Q: The target is a DNA-binding helix-turn-helix protein from Actinomycetes.

Target sequence: MHSLERTIKAELTAFNLTQMDLAKALGVNISTVNRKLNGSSSFTIAELRTVATFLNLNFYELTALAEEREKRARNK

Starting binder sequence: MTIDEAVRELRELAEEARDDEEIRRLARQFVRENPELFEDESGEEAVAEVVAIFREFRAARRGGEPPDGLLRFIERLIQ

The two are predicted to dock like this:
């Protein structure tokens, strides 16, 4: 599981949003979201921008959060 | 290429670009080399997305201060 996927899951939980809500935003089935968040399938760039917008972020902000989460995990 | 690798490359390319011509050229090159990241999009749409991303990265660096959203993200990481 990559830090980007973990960050997306954490943000969903923080805002009381479900993976079903994300699936609707992306226009895909919930199973597709599960596979992308587990790392079994990859997001496209357009999908990541949609995820960011759904979370009230831009692409830079989403990816910066994931980078910081990875850095903190490595320092523990 | 994984999405994590693609994100790192986008950040690096945004730092390399010196002007709008380089932004567009690097965006076209990135799309051409990575078609799998832009499923169901025209080449023009994909380039526009990458240009927007490059401009987002560059704006964050040139502004000097992080956007309010970034400060809130950092606060969430500390939780």
């Amino acid at each position: 599981m990559h830090s980007l996927e973990r960050t997306i899951k954490a943000e969903l939980t923080a805002f009381n949003l479900t993976q079903m809500d994300l699936a609707k935003a992306l226009g895909v089935n919930i199973s597709t979201v599960n596979r992308k968040l587990n790392g079994s399938s990859s997001f496209t760039i357009a999908e990541l921008r949609t995820v960011a917008t759904f979370l009230n972020l831009n692409f830079y902000e989403l990816t910066a959060l994931a980078e910081e989460r990875e850095k903190r995990a490595r320092n523990k | 290429m994984t999405i994590d690798e693609a994100v790192r490359e986008l950040r690096e390319l945004a730092e390399e670009a010196r002007d709008d011509e380089e932004i567009r050229r690097l965006a076209r090159q990135f799309v051409r080399e990575n078609p799998e990241l832009f499923e169901d999009e025209s080449g023009e749409e994909a380039v526009a997305e990458v240009v927007a991303i490059f401009r987002e990265f560059r704006a964050a660096r040139r502004g000097g201060e992080p956007p309010d959203g970034l400060l809130r993200f950092i606060e969430r990481l500390i939780q």

A: All structures and binding effects discussed here are model predictions, and none is an experimental measurement.

Q: What happens when the binder's arginine 61, in helix 3, changes to alanine?

A: The substitution is predicted to be tolerated. Neither residue keeps a consistent contact with the target, so the long, charged side chain seems dispensable. With nothing gained, the starting sequence remains the working design.

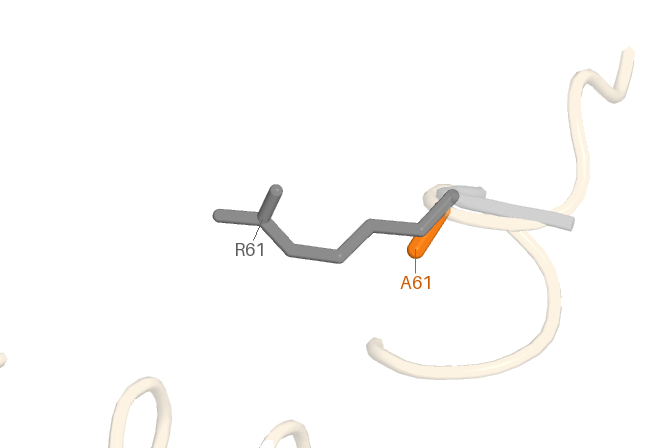
Arginine 61 to alanine, with the old side chain in gray and the new in orange; target residues, blue in close-ups, are too distant to appear here. Here and below, any dashes link polar atoms that lie close in one sampled model; the discussion ignores those that don't recur across predictions.

Q: What about glutamate 49 to methionine in helix 3, together with proline 67 to arginine in a loop?

A: The predicted effect is strongly negative. Glu49 rests against the target's Ala46 and Arg49, and Pro67 grazes its Glu61, but the variant cannot be placed reliably. Losing an acid beside Arg49 or altering the loop could be responsible; this step cannot separate them. Neither substitution is kept.

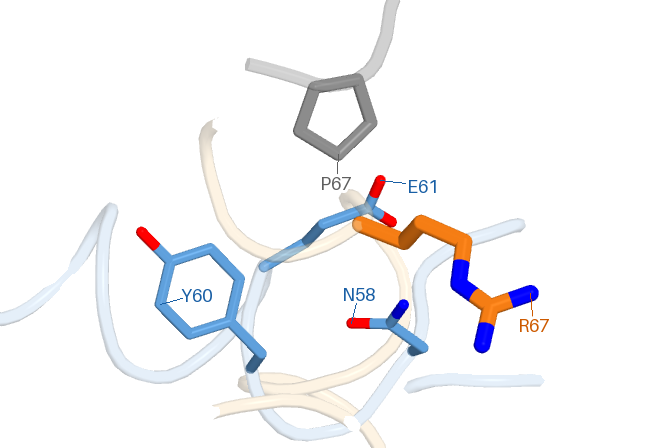
Proline 67 to arginine, overlaid on the earlier pose near target Asn58, Tyr60 and Glu61.

Q: And proline 66 to threonine, in the same loop?

A: This is predicted to be highly damaging and is dropped. Pro66 has no stable target contact, yet the binding arrangement becomes uncertain without it. The contacts do not explain this, though proline's restricted backbone may help shape the loop.

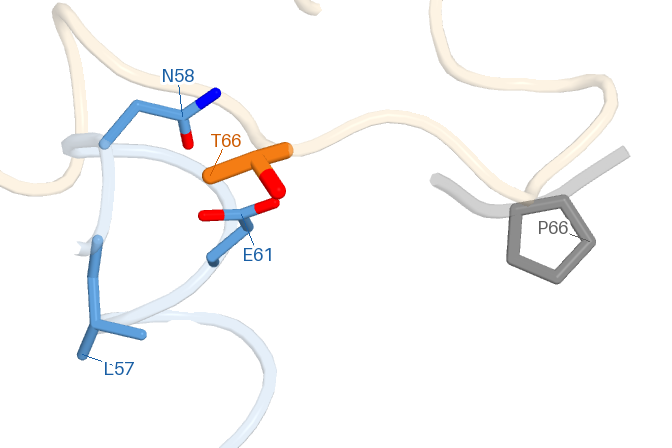
Proline 66 to threonine, overlaid on the earlier pose near target Leu57, Asn58 and Glu61.

Q: How does aspartate 68 to glycine, in helix 4, fare?

A: It is predicted to be advantageous, and Gly68 enters the working design. Asp68 has no lasting contact, whereas Gly68 brushes the target's Glu61. Removing a negative side chain plausibly eases the approach to that glutamate, and glycine's backbone freedom may also help.

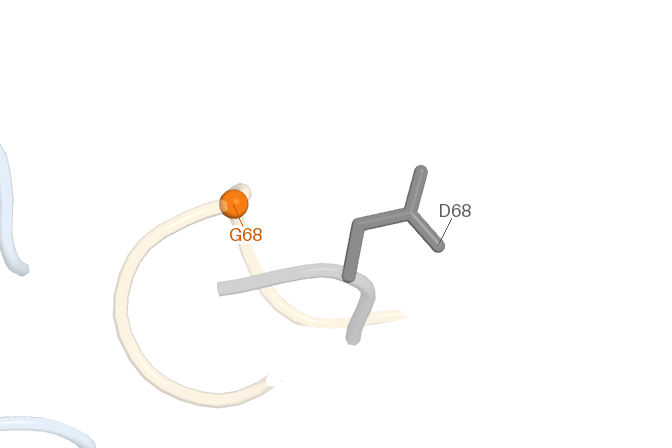
Aspartate 68 to glycine, with no target residue near enough to draw.

Q: What does phenylalanine 38 to histidine do in the loop after helix 2?

A: Its predicted effect is strongly negative, so Phe38 stays. The phenyl ring lies against the target's Ile45, while the histidine variant has no dependable placement. A smaller, more polar ring is probably a poor partner for that hydrophobic side chain.

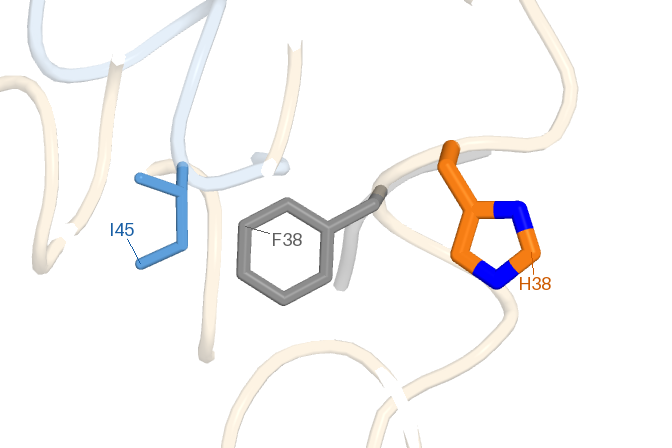
Phenylalanine 38 to histidine, overlaid on the earlier pose beside target Ile45.

Q: Does arginine 28 to glutamate, in helix 2, change anything?

A: The predicted effect is neutral. Neither residue engages the target consistently, which probably explains why even a charge reversal matters so little. The working design keeps Arg28.

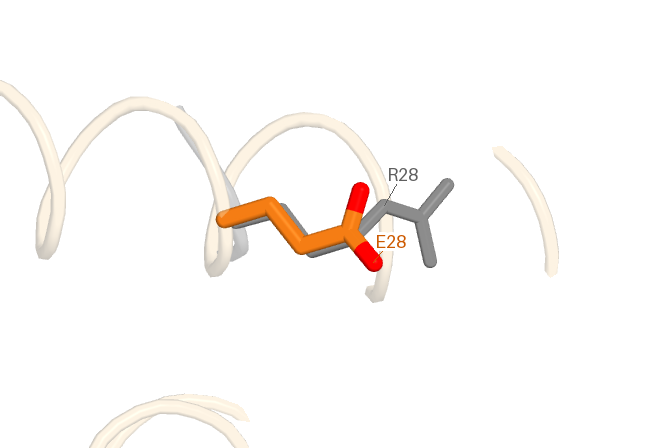
Arginine 28 to glutamate, with no target residue within drawing range.

Q: What follows from isoleucine 3 to tryptophan, in helix 1?

A: It is predicted to be tolerated, without being adopted. Ile3 sits against the target's Leu4 and Leu48. Trp3 retains both, reaches target Met1 and Ile45, and hydrogen bonds to the backbone of target Phe43. Meanwhile, binder Val7 loses contact with target Phe59, and binder Asp4 no longer lies near the like charge of target Glu5. The gains and losses may cancel.

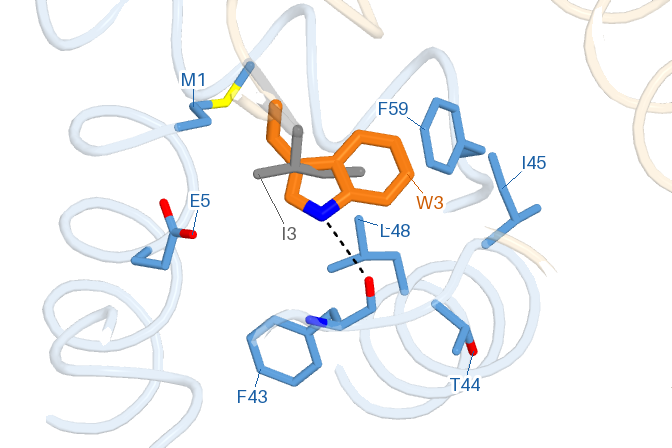
Isoleucine 3 to tryptophan, among target residues including Met1, Phe43, Ile45 and Leu48.

Q: And isoleucine 53 to valine, in helix 3?

A: Predicted binding is essentially unchanged, and Ile53 stays. Both residues contact the target's Arg49 and Phe59, so the shorter branched side chain appears sufficient. Binder Glu56 also gains a salt bridge to target Arg49, and binder Arg76 meets target Leu57, without a net benefit.

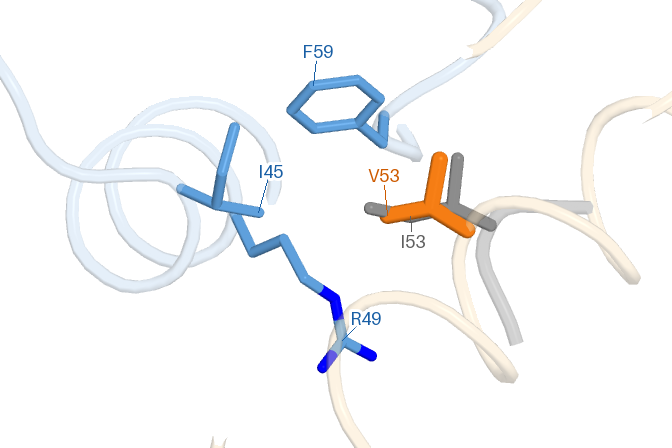
Isoleucine 53 to valine, beside target Ile45, Arg49 and Phe59.

Q: The next step is leucine 70 to phenylalanine, in helix 4. What happens?

A: This is predicted to be tolerated but is not carried forward. Leu70 only skims the target's Tyr60, Glu61 and Ala64, and Phe70 makes no persistent contact. There seems to be little to lose here.

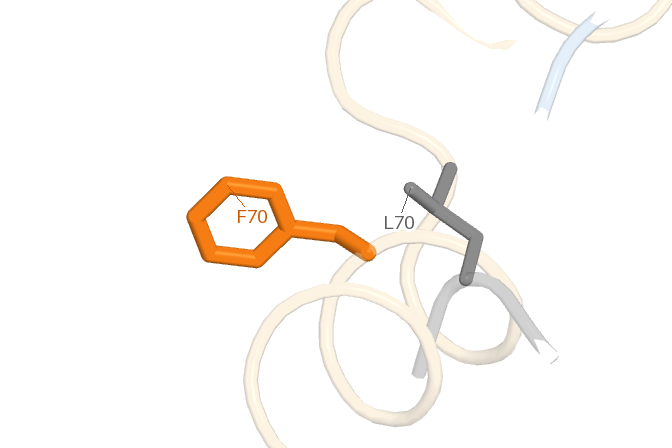
Leucine 70 to phenylalanine, with the old binder overlaid on the new pose and no target residue close enough to show.

Q: What about phenylalanine 73 to aspartate, in the same helix?

A: The predicted effect is neutral, leaving Phe73 in place. Its ring lies against the target's Leu65 and Glu68, contacts that Asp73 gives up, while binder Glu56 gains a salt bridge to target Arg49. Either the ring contributes little or the bridge compensates.

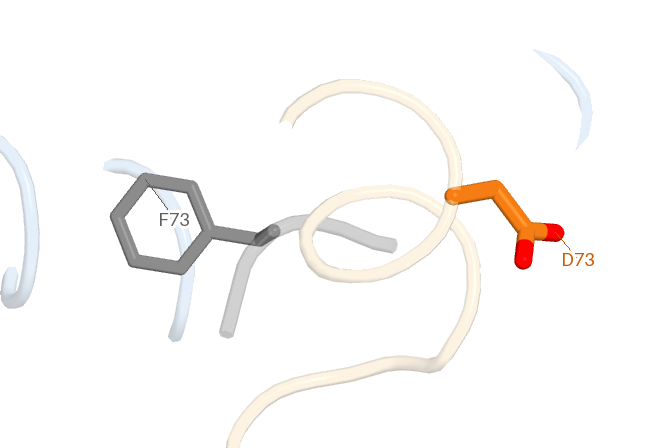
Phenylalanine 73 to aspartate, with the old binder overlaid on the new pose and no target residue in drawing range.

Q: How do glutamate 41 to valine, in a loop, and glutamate 56 to phenylalanine, in helix 3, fare together?

A: The pair is predicted to be severely damaging and is discarded. Glu41 only brushes the target's Ala46, but Glu56 rests on its Asn58 and hydrogen bonds to its backbone at Phe59 and Tyr60. The variant has no reliable binding arrangement. A phenyl ring cannot replace those bonds, making position 56 the likelier cause, although this step does not isolate it.

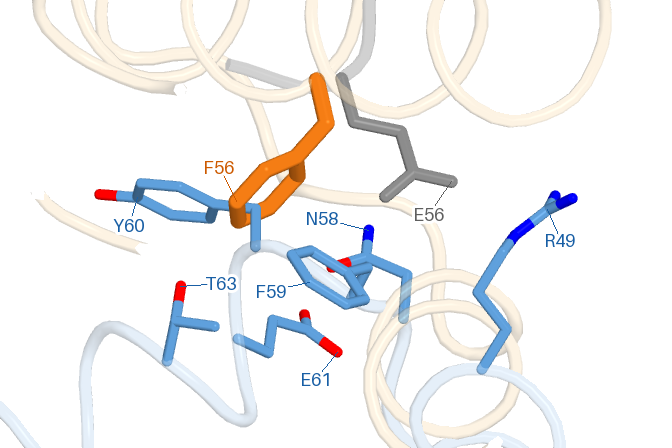
Glutamate 56 to phenylalanine, overlaid on the earlier pose near target residues including Arg49, Asn58, Phe59 and Tyr60.

Q: And glutamate 56 to arginine, alone?

A: The predicted effect is strongly negative, so Glu56 stays. This single substitution is enough to leave the binder's placement uncertain. Glutamate probably accepts hydrogen bonds from the backbone NH groups of target Phe59 and Tyr60, a role neither arginine nor phenylalanine can fill. Arginine also brings positive charge near the target's Arg49.

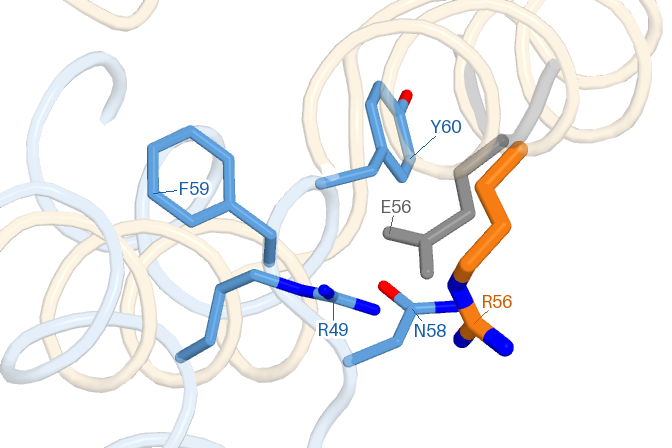
Glutamate 56 to arginine, overlaid on the earlier pose beside target Arg49, Asn58, Phe59 and Tyr60.

Q: What does proline 67 to glycine do in the loop before helix 4?

A: It is predicted to be tolerated, and the working design retains Pro67. Proline lightly touches the target's Glu61; glycine grazes both that residue and Asn58, while binder Glu39 gains contact with target Thr44. Proline's rigidity appears unnecessary at this position.

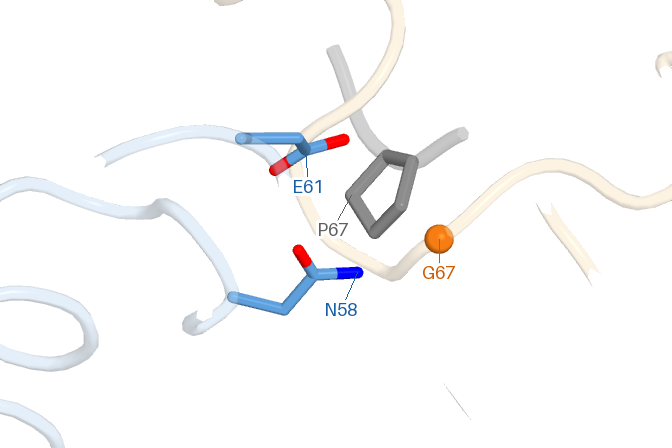
Proline 67 to glycine, near target Asn58 and Glu61.

Q: What about isoleucine 3 to asparagine, in helix 1?

A: The predicted effect is strongly positive, and Asn3 joins the working design. Where isoleucine contacts the target's Leu4 and Leu48, asparagine fits against Ser42, Phe43 and Leu48 and hydrogen bonds to the Phe43 backbone. The backbone of binder Met1 now bonds to target Ser42, and binder Asp4 bonds to the backbone of target His2 and touches Ser3. Tryptophan also bonds to Phe43 without a benefit, so the gain may come from the wider network that a compact polar residue allows.

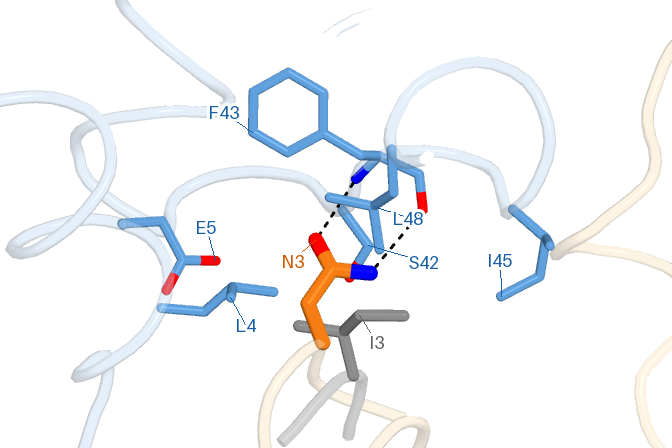
Isoleucine 3 to asparagine, among target residues including Leu4, Ser42, Phe43 and Leu48.

Q: From there, how does asparagine 3 to leucine compare?

A: It is predicted to be damaging and is not kept. Leu3 still touches the target's Phe43 but loses the hydrogen bond and the contacts with Ser42 and Leu48. Binder Met1 also loses its bond to target Ser42, binder Glu49 its packing against target Arg49, and binder Glu56 its bond to target Tyr60. Similar size without the amide is apparently insufficient.

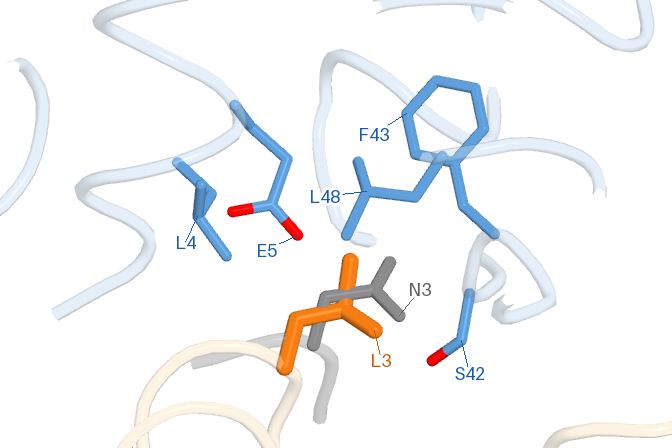
Asparagine 3 to leucine, beside target residues including Ser42, Phe43 and Leu48.

Q: And arginine 11 to lysine, further along helix 1?

A: The predicted effect is neutral. Both form a salt bridge with the target's Glu67, suggesting that either positive side chain serves. Arg11 remains.

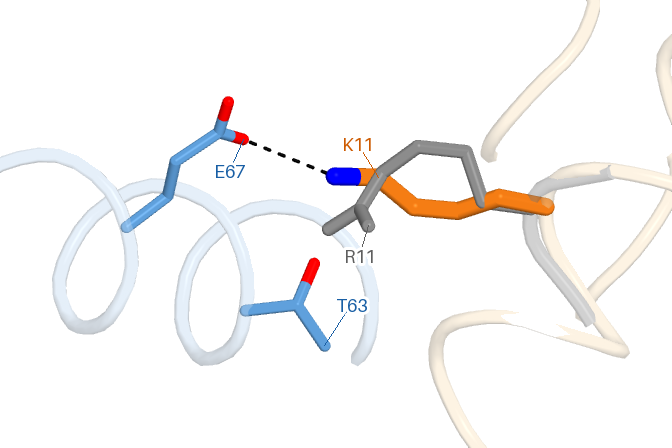
Arginine 11 to lysine, near target Thr63 and Glu67.

Q: What happens with leucine 37 to asparagine, in the loop after helix 2?

A: The predicted effect is negative, so Leu37 stays. Both residues make a backbone-to-backbone hydrogen bond with the target's Ile45, but only leucine also nestles against it. Contacts from binder Met1 to target Ser42 and from binder Pro67 to target Tyr60 disappear too. As at position 38, hydrophobic cover for Ile45 seems to matter.

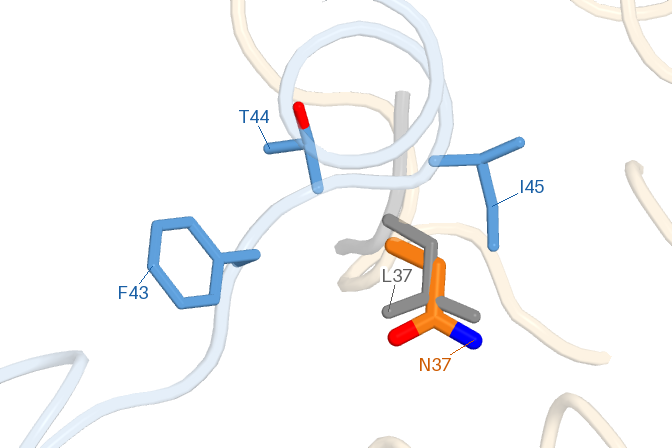
Leucine 37 to asparagine, beside target Phe43, Thr44 and Ile45.

Q: How does asparagine 3 to tyrosine fare?

A: This substitution is predicted to be highly damaging, and Asn3 is retained. Asparagine's fit against the target's Ser42, Phe43 and Leu48 gives way to a complex that cannot be modelled with confidence. Tyrosine may be unable to reproduce the hydrogen bond geometry. Bulk alone is a doubtful explanation, since the larger tryptophan is tolerated in place of isoleucine.

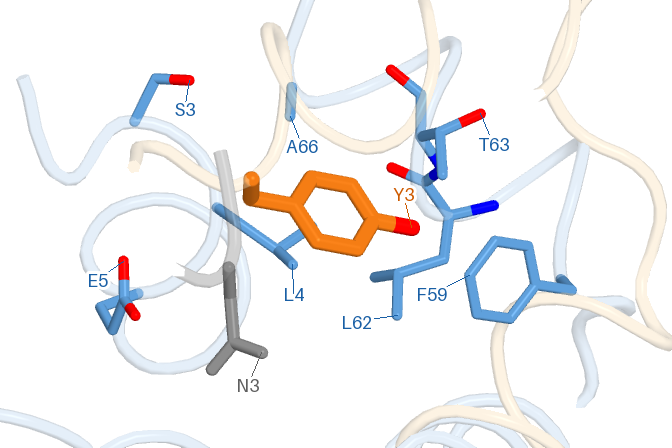
Asparagine 3 to tyrosine, overlaid on the earlier pose near target residues including Leu4, Glu5, Phe59 and Leu62.

Q: What about glutamate 41 to glutamine in the loop, together with glutamate 49 to aspartate in helix 3?

A: The pair is predicted to be advantageous, and both enter the working design. Gln41 brushes the target's Ala46 just as Glu41 does. Asp49 keeps the packing and salt bridge with target Arg49 but no longer touches Ala46. A shorter acid may hold that bridge with less flexibility, or removing the charge at 41 may help. The contacts do not settle it, and neither substitution can take the credit alone.

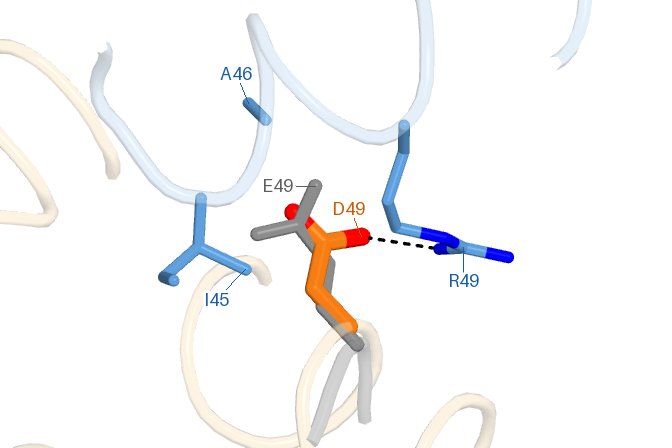
Glutamate 49 to aspartate, beside target Ile45, Ala46 and Arg49.

Q: Which design is best overall?

A: It combines isoleucine 3 to asparagine, glutamate 41 to glutamine, glutamate 49 to aspartate and aspartate 68 to glycine. Their predicted effect relative to the start is strongly positive, and the interface is modelled with confidence.

Final binder sequence: MTNDEAVRELRELAEEARDDEEIRRLARQFVRENPELFEDQSGEEAVADVVAIFREFRAARRGGEPPGGLLRFIERLIQ

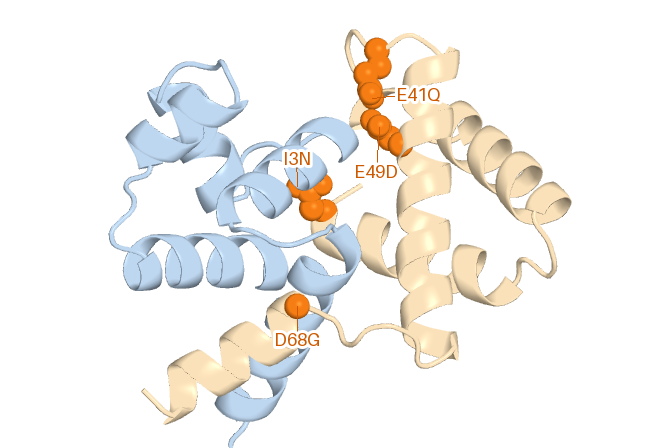
The whole final complex, with the target pale blue, the binder pale orange and the side chains that differ from the start as orange spheres.

Q: What does this target want from a binder?

A: The predictions favor polar side chains that bond to the target's backbone: asparagine at binder position 3 for Phe43, supported by binder Met1 and Asp4, and glutamate at 56 for Phe59 and Tyr60. They also favor hydrophobic residues at 37 and 38 against target Ile45. Binder Val7, Leu10, Ile53, Phe57 and Ala60 cover the target's Phe59 and Tyr60 patch, though only 53 is varied, with valine tolerated. The preferred design also has an acid at 49 facing target Arg49, aspartate in combination with Gln41, and glycine at 68 near target Glu61.

The predictions argue against replacing Asn3 with leucine or tyrosine, Leu37 or Phe38 with polar residues, Glu56 with arginine, or Pro66 with threonine. Binder positions 11, 28, 61, 67, 70 and 73 each accept the single substitution tried, with no predicted gain.